# Nanobody substitutions at the surface of an NTF2 family protein

The chemical problem at this site is that charged side chains lie right beside hydrophobic ones. A binder has to cover nonpolar surface while finding partners for any charges it shields from water. The target is a nuclear transport factor 2 family protein from Nocardioides, possibly a single domain of it, and the binder is a nanobody. All structures and binding effects here are computed, not measured.

Target sequence: MGQQAEIERRVARLYAEYARAVDDGDLVALRAMVADDVVITRGGETFPGVEEFMAVYQGVVDAGVPCQHAVTGLLVDATPGGGLRVRAYFRALFFDATGTRLVVGRYDDDLVEVDGHLRFAHKRNLVERVVALPASSI

Starting nanobody: EVQLVESGGGLVQPGGSLRLSCVGSGRISASYIWGWYRQAPGQEPEFLARIFYTGSTNYADSVKGRFTISRDLAKSTVYLQMDYLKPEDTAVYYCNAFEFLTGESAWGQGTQVTVSS

Predicted starting complex, target first:
Amino acid sequence: MGQQAEIERRVARLYAEYARAVDDGDLVALRAMVADDVVITRGGETFPGVEEFMAVYQGVVDAGVPCQHAVTGLLVDATPGGGLRVRAYFRALFFDATGTRLVVGRYDDDLVEVDGHLRFAHKRNLVERVVALPASSI
Amino acid sequence: EVQLVESGGGLVQPGGSLRLSCVGSGRISASYIWGWYRQAPGQEPEFLARIFYTGSTNYADSVKGRFTISRDLAKSTVYLQMDYLKPEDTAVYYCNAFEFLTGESAWGQGTQVTVSS
């Protein structure tokens, strides 16, 4: 019981740090959050390995669209291999000059522990909706 | 909106080479990941190659060593050099631009490649 609560707290912190790192374009922090053999899946596309993971997020940073991610509804389950499965909802706003996009979806991620730190082993970003909104006034 | 146009397909003998081109127009950003796929009749689409903004590439095992993806950013163009072509490479080849931010893809209309004696 106490061990589960501690794991959930560590997971919640990781996801808060992830959301901030993406929003701030902090590629160093993002690199530190992933296993060496990380896989990211989004929109039916799979990007294996840390080199592709970093190339994806470099592209997000270089696109230069201000954004804010919110992560909610974290559920943490142990896996048979000793890692963790995390399910969550996400919402991300992308404030493009011509209009705002609200991207709504779920994370269904695998975490492992490396040298006492939780790291993403497989990040599955299931996009469920993209909602077009007017450009922001500020 | 991104629009893609493939070209360079055609009929080629086994062991020959072709170079496909894909010209993009519209809003293309650094978050787009470019790729090539193919589909033979009655089969599911097959991933072949992709190139990231960083220049990093990845290839399907079936084409590694024979196909090379490259780009010219100034022309908004991605290429697929196909060498040592085999009859089993016969398919419609599609260019893809995947926007990671939204999870959405843009696809070209395809270009036919036929490898036959």

Numbering runs sequentially along each chain, without an antibody scheme. Each variant is compared with the parent sequence, meaning the best design so far.

## T54S/F100E

Basically, T54S/F100E pushes predicted binding sharply downward. In CDR3, F100 lies against target I40, R42, F47, V56, Y57 and V60. Glutamate instead forms a salt bridge with target R42 and touches V127, in a different pose. In CDR2, S54 loses threonine's contact with target Q58. The new ion pair probably cannot replace a buried aromatic ring.

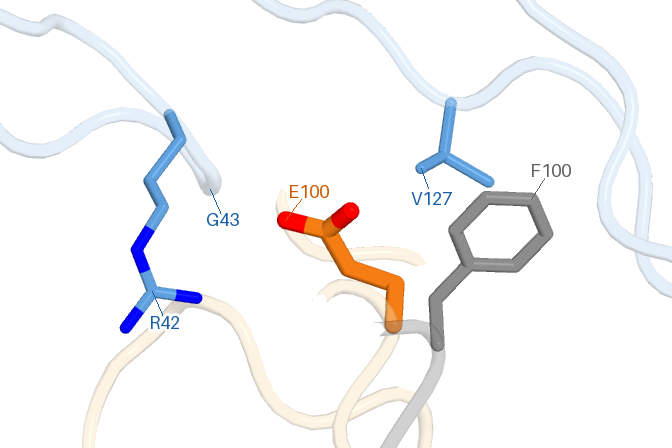
F100E near target R42, G43 and V127, with the old binder laid onto the new pose (old side chain gray, new orange, target blue). The close-ups each come from a single predicted structure, whose polar contacts are dashed; some don't hold up in repeat predictions, and the text doesn't count them.

## A30N/R50A/L101W

In the A30N/R50A/L101W variant, modelled recognition of the target is far poorer than in the parent sequence. Alanine removes CDR2 R50's salt bridges to target E45 and E52. The pose changes: CDR1 position 30 leaves target D62, and bulky W101 in CDR3 meets target R42, N125 and V127 instead of V60 and F94.

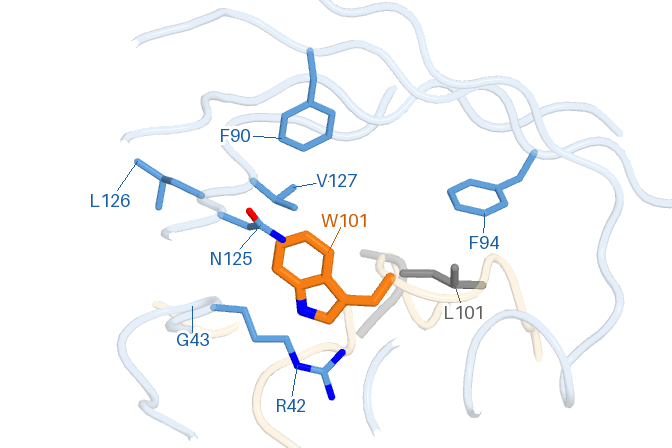
L101W near target R42, F94, N125 and V127.

## R50D/Y53H/T102G

With R50D/Y53H/T102G in place, the binder is predicted to underperform the parent sequence badly. Aspartate puts negative charge where arginine paired with target glutamates, which plausibly contributes to the changed pose. CDR2 position 53 moves from target D62 to G43, and CDR3 position 102 gives up target V130.

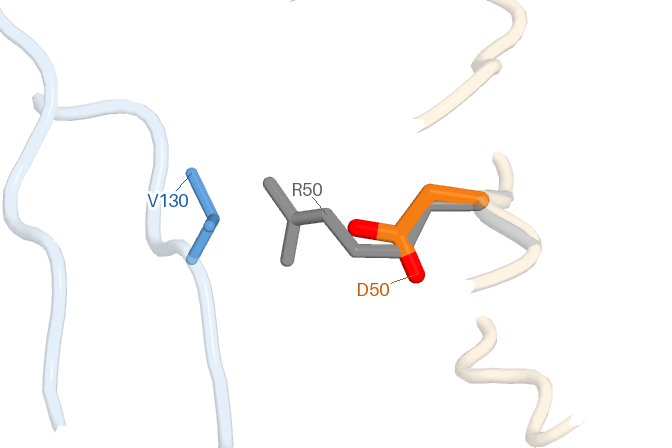
R50D near target V130, with the old binder laid onto the new pose.

## L101I

Here's the takeaway for L101I: predicted binding improves. Isoleucine keeps the backbone hydrogen bond to target R42 and the contact with F94, but drops V60, while binder A30 gains target G59. Beta branching may suit this loop, though the contacts do not clearly explain the gain. L101I is carried forward.

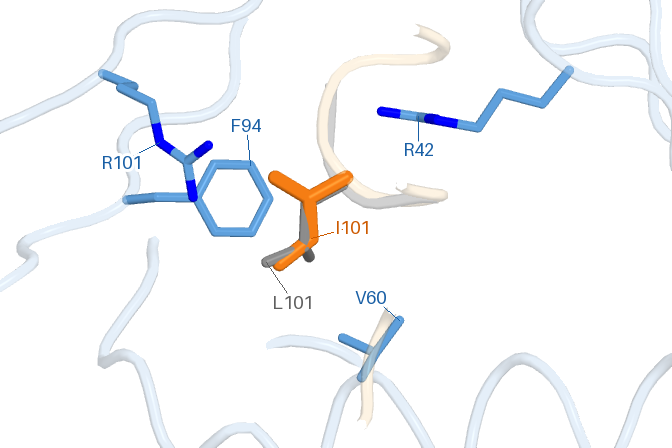
L101I near target R42, V60, F94 and R101.

## S31R/I101N/G103K

Basically, S31R/I101N/G103K sends expected binding steeply downward. The variant has no reliable pose, so its contacts are unknown. Long cations replace small residues at CDR1 position 31 and CDR3 position 103, and a polar amide replaces the isoleucine beside target F94. Any of these could be responsible.

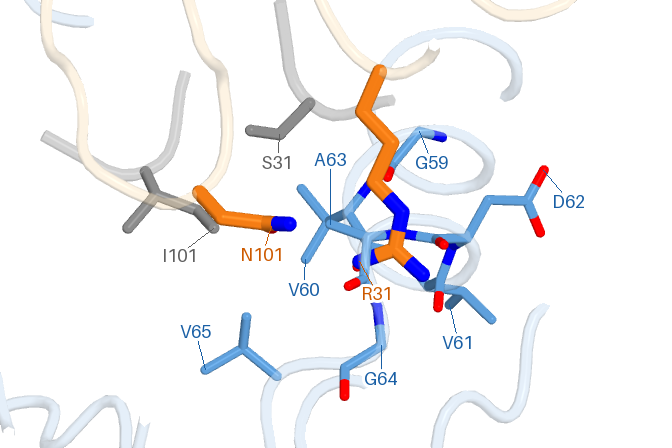
I101N and S31R near target G59 through V65, with the variant laid onto the earlier design's pose.

## I33P/F52H

In the I33P/F52H variant, predicted recognition falls far below that of the parent sequence. Proline removes CDR1 I33's contact with target F47 and may distort the backbone. In CDR2, H52 gains a hydrogen bond to target E52 but loses F47 and V56. Binder F100 also loses target I40. The two substitutions cannot be judged separately here.

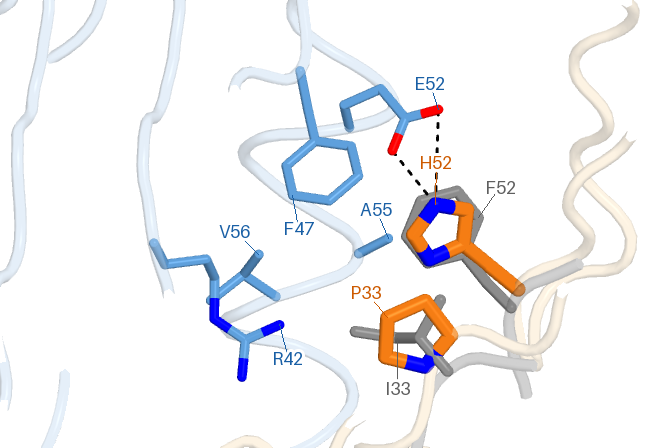
F52H and I33P near target F47, E52, A55 and V56.

## A30N/G103Y

With A30N/G103Y in place, the modelled binder greatly underperforms the parent sequence. N30 hydrogen-bonds to the backbone of target D62, and Y103 to target R42 and N125, which glycine could not do. However, binder F100 loses target F47, and F98 loses G43. Added contacts at the edges may come at the center's expense.

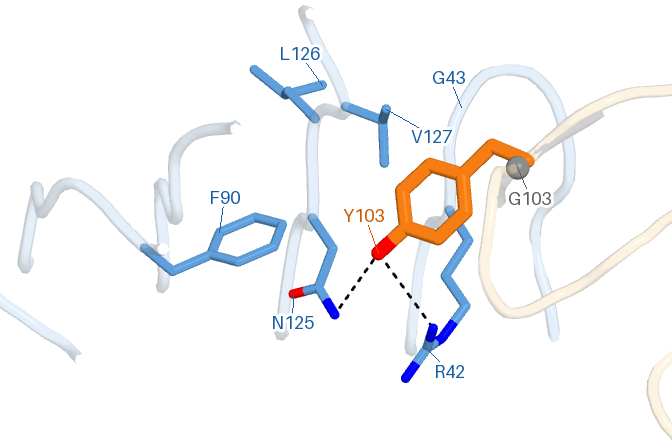
G103Y near target R42, G43, N125 and V127.

## Y53K/E99H

Here's the takeaway for Y53K/E99H: computed binding deteriorates sharply. K53 touches target D62 as tyrosine did, without forming a salt bridge. In CDR3, H99 only grazes target R101, giving up glutamate's salt bridge. That lost pairing is a plausible cost, as is binder F52's separation from target V56.

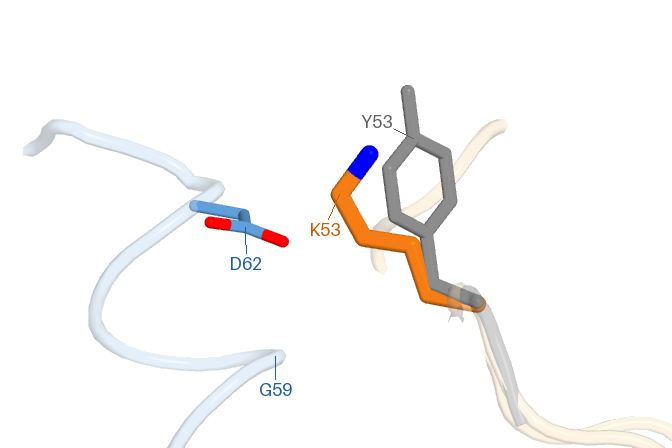
Y53K near target G59 and D62.

## S31R/N58L/F100G

Basically, S31R/N58L/F100G drives predicted binding far downward. R31 gains a salt bridge to target D96, but L58 in CDR2 cannot keep asparagine's hydrogen bond to target E52. G100 merely brushes target V56 and V60, and the pose shifts. Emptying the space that phenylalanine filled is probably costly.

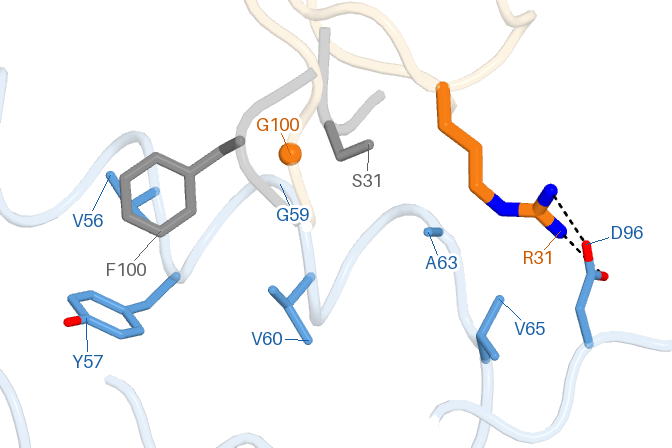
F100G and S31R near target V56, Y57, V60, A63 and D96.

## A30G/S31V/I101F

In the A30G/S31V/I101F variant, expected recognition is much poorer than in the parent sequence. G30 loses target G59 and D62, while V31 stays as marginal as serine. F101 adds target V60 and V65, but binder F100 loses target F47 and Y57. The extra ring may dislodge its neighbor.

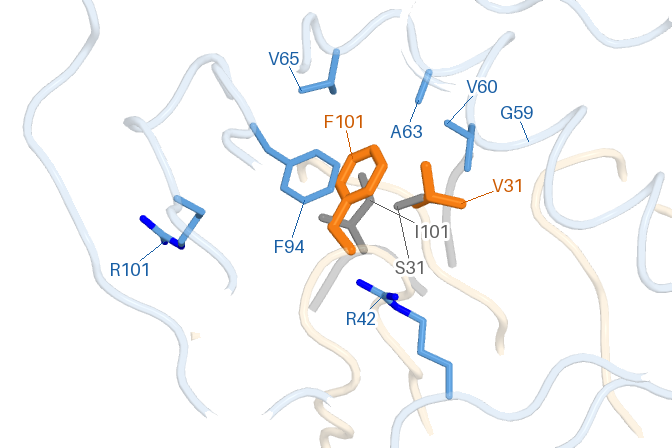
I101F and S31V near target R42, V60, V65 and F94.

## E99R/F100V

With E99R/F100V in place, the binder is predicted to fall far short of the parent sequence. R99 turns the salt bridge with target R101 into a meeting of like charges. V100 keeps the backbone hydrogen bond to target R42 but no longer reaches I40, F47, V56 or Y57. Both changes look unfavorable.

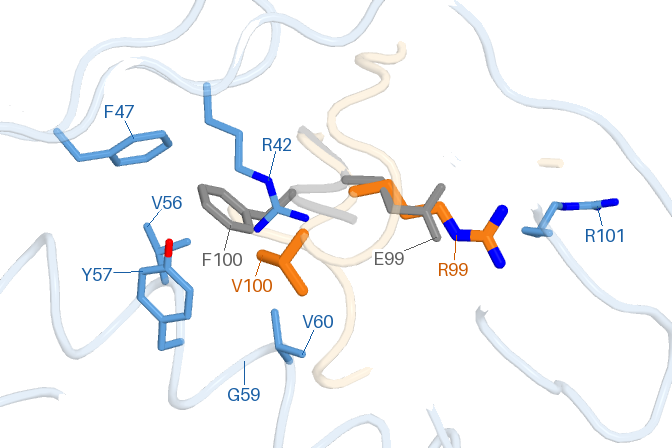
F100V and E99R near target R42, F47, V60 and R101.

## S31A/S56V

Here's the takeaway for S31A/S56V: modelled binding improves. A31, like serine, only skims target G59, V60 and A63. In CDR2, S56 has no lasting contact, whereas valine rests against E51 and A55 on a target helix. This added nonpolar contact is a likely explanation, though neither substitution is tested alone. Both are carried forward.

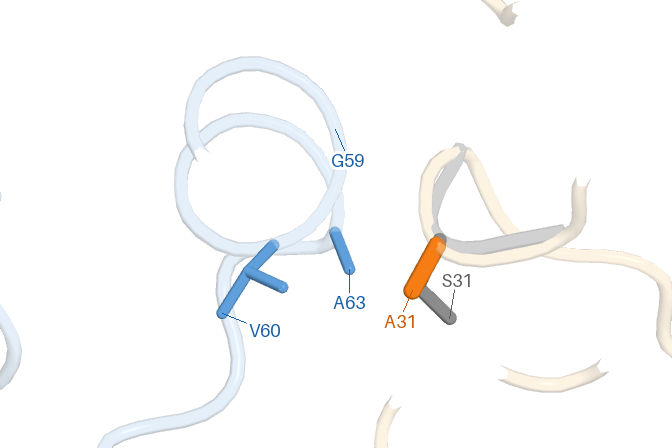
S31A near target G59, V60 and A63.

## F52L/F98Y/F100K

Basically, F52L/F98Y/F100K pushes computed binding a long way down. No dependable pose emerges. All three phenylalanines touch target F47 in the parent sequence. Placing lysine's charge in the largely hydrophobic setting of position 100 is one likely problem.

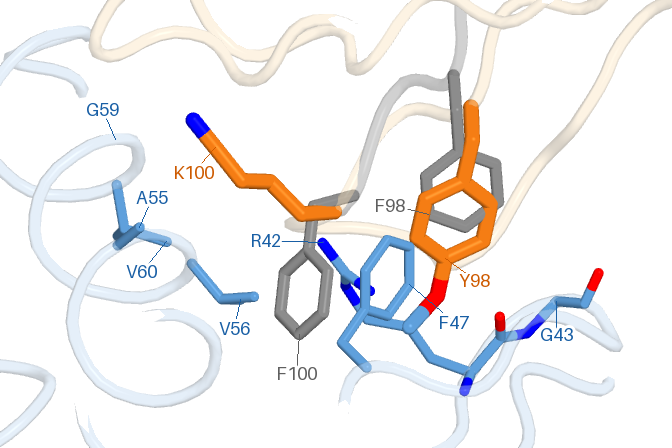
F100K and F98Y near target R42, F47, V56 and V60.

## R50L

In the R50L variant, predicted recognition is far poorer than in the parent sequence. Leucine cannot make arginine's salt bridges to target E45 and E52 or its hydrogen bond to the T46 backbone. The binder adopts another pose, with L50 just grazing target V130. This lone substitution suggests that R50 anchors the binder's orientation.

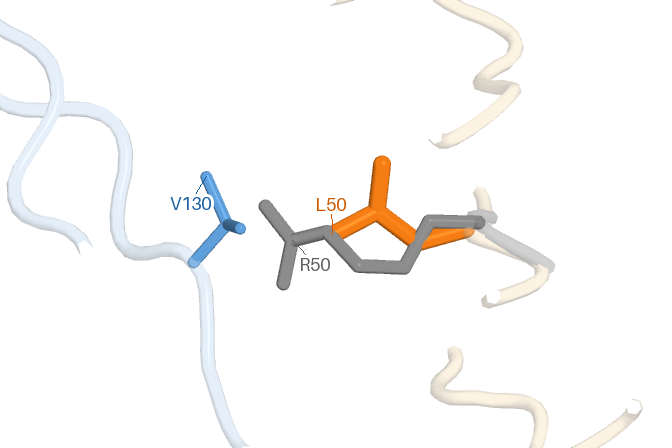
R50L near target V130, with the old binder laid onto the new pose.

## F52H/T54N/G103A

With F52H/T54N/G103A in place, the binder is predicted to outperform the parent sequence. H52 hydrogen-bonds to target E52 and, this time, keeps F47. N54 retains target A55 but not Q58, and A103's methyl reaches target V127. Binder R27 gains a hydrogen bond to target T98, while R50 loses its E45 salt bridge.

Credit cannot be divided, but the result points toward proline as the trouble in I33P/F52H. All three substitutions are carried forward.

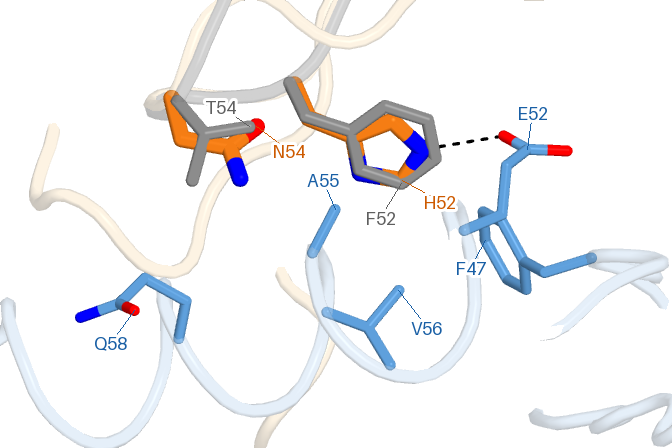
F52H and T54N near target F47, E52, A55 and Q58.

## F98Y

Here's the takeaway for F98Y: expected binding holds about steady. The CDR3 ring still contacts target E45 and F47, and tyrosine adds a hydrogen bond to the R42 backbone. That bond may only repay the cost of taking the hydroxyl out of water. The parent sequence keeps F98.

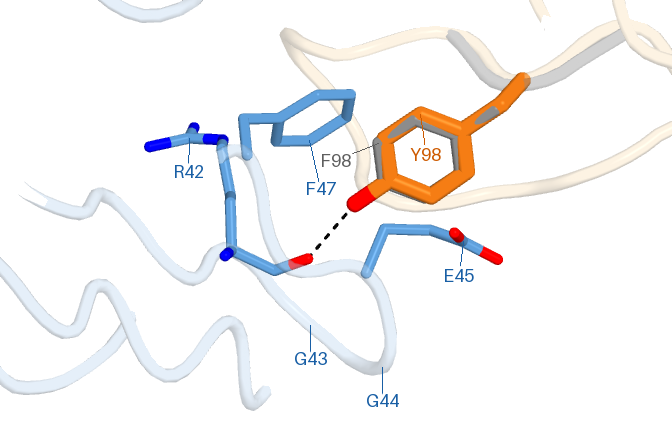
F98Y near target R42, E45 and F47.

## S29F/V56K/I101V

Basically, S29F/V56K/I101V moves predicted binding downward. In CDR1, F29 reaches target R101, but binder R27 loses its salt bridge to target D96, and A30 loses G59 and D62. K56 abandons valine's contacts with target E51 and A55. V101 keeps isoleucine's partners, so the other substitutions seem likelier causes.

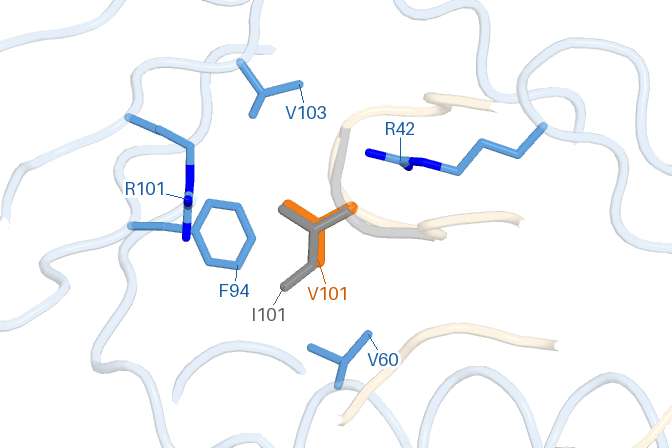
I101V near target R42, V60 and F94.

## R50K/I101L

In the R50K/I101L variant, modelled recognition is much poorer than in the parent sequence. Lysine keeps the charge yet holds none of arginine's contacts with target T46, F47 and E52, suggesting that the guanidinium's reach and shape matter. L101 regains target V60 but reverses an earlier favorable substitution.

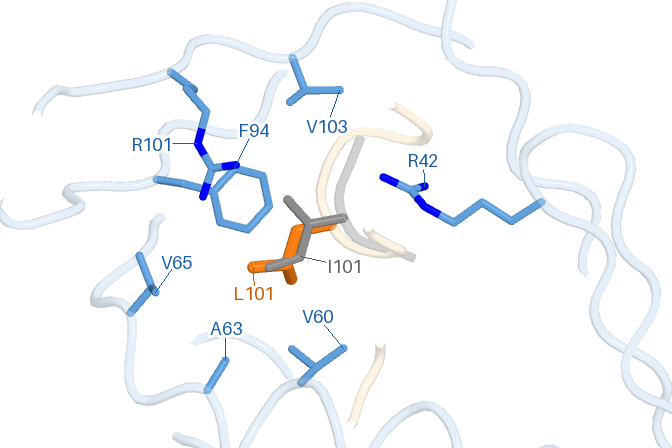
I101L near target R42, V60 and F94.

## The resulting design

The best design carries S31A/F52H/T54N/S56V/L101I/G103A. It is predicted to bind far better than the starting nanobody, with a confidently modelled interface.

Its sequence: EVQLVESGGGLVQPGGSLRLSCVGSGRISAAYIWGWYRQAPGQEPEFLARIHYNGVTNYADSVKGRFTISRDLAKSTVYLQMDYLKPEDTAVYYCNAFEFITAESAWGQGTQVTVSS

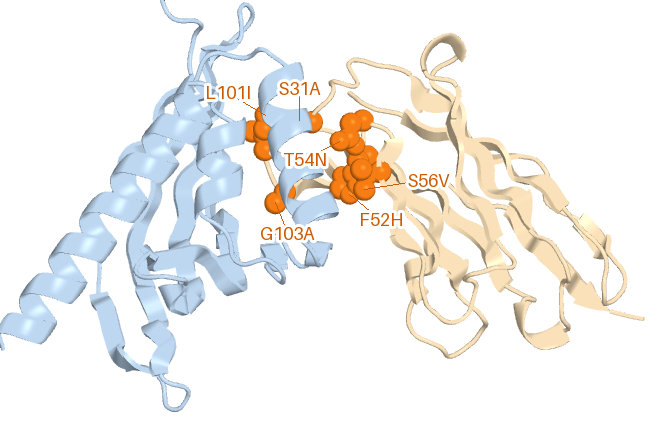
The final complex, with the target pale blue, the binder pale orange and side chains that differ from the start as orange spheres.

## What this target wants

The predictions favor arginine at binder position 50, facing target E52 and the T46 backbone, and phenylalanine at 100, filling the patch around target F47, V56, Y57 and V60. The case for R50 is firmer, since F100 is never replaced alone. Isoleucine is preferred over leucine at 101, beside target F94, and either phenylalanine or tyrosine suits 98.

Evidence from combined substitutions supports keeping binder E99 opposite target R101, I33 against target F47, and hydrogen-bonding H52 and N58 near target E52. It also favors valine at binder position 56 and small residues at 30, 31 and 103.

The predictions argue against replacing R50, even with lysine, and against a small or charged residue at 100. They also discourage bulky additions at 101 or 103, whose new contacts come with a disturbed central interface.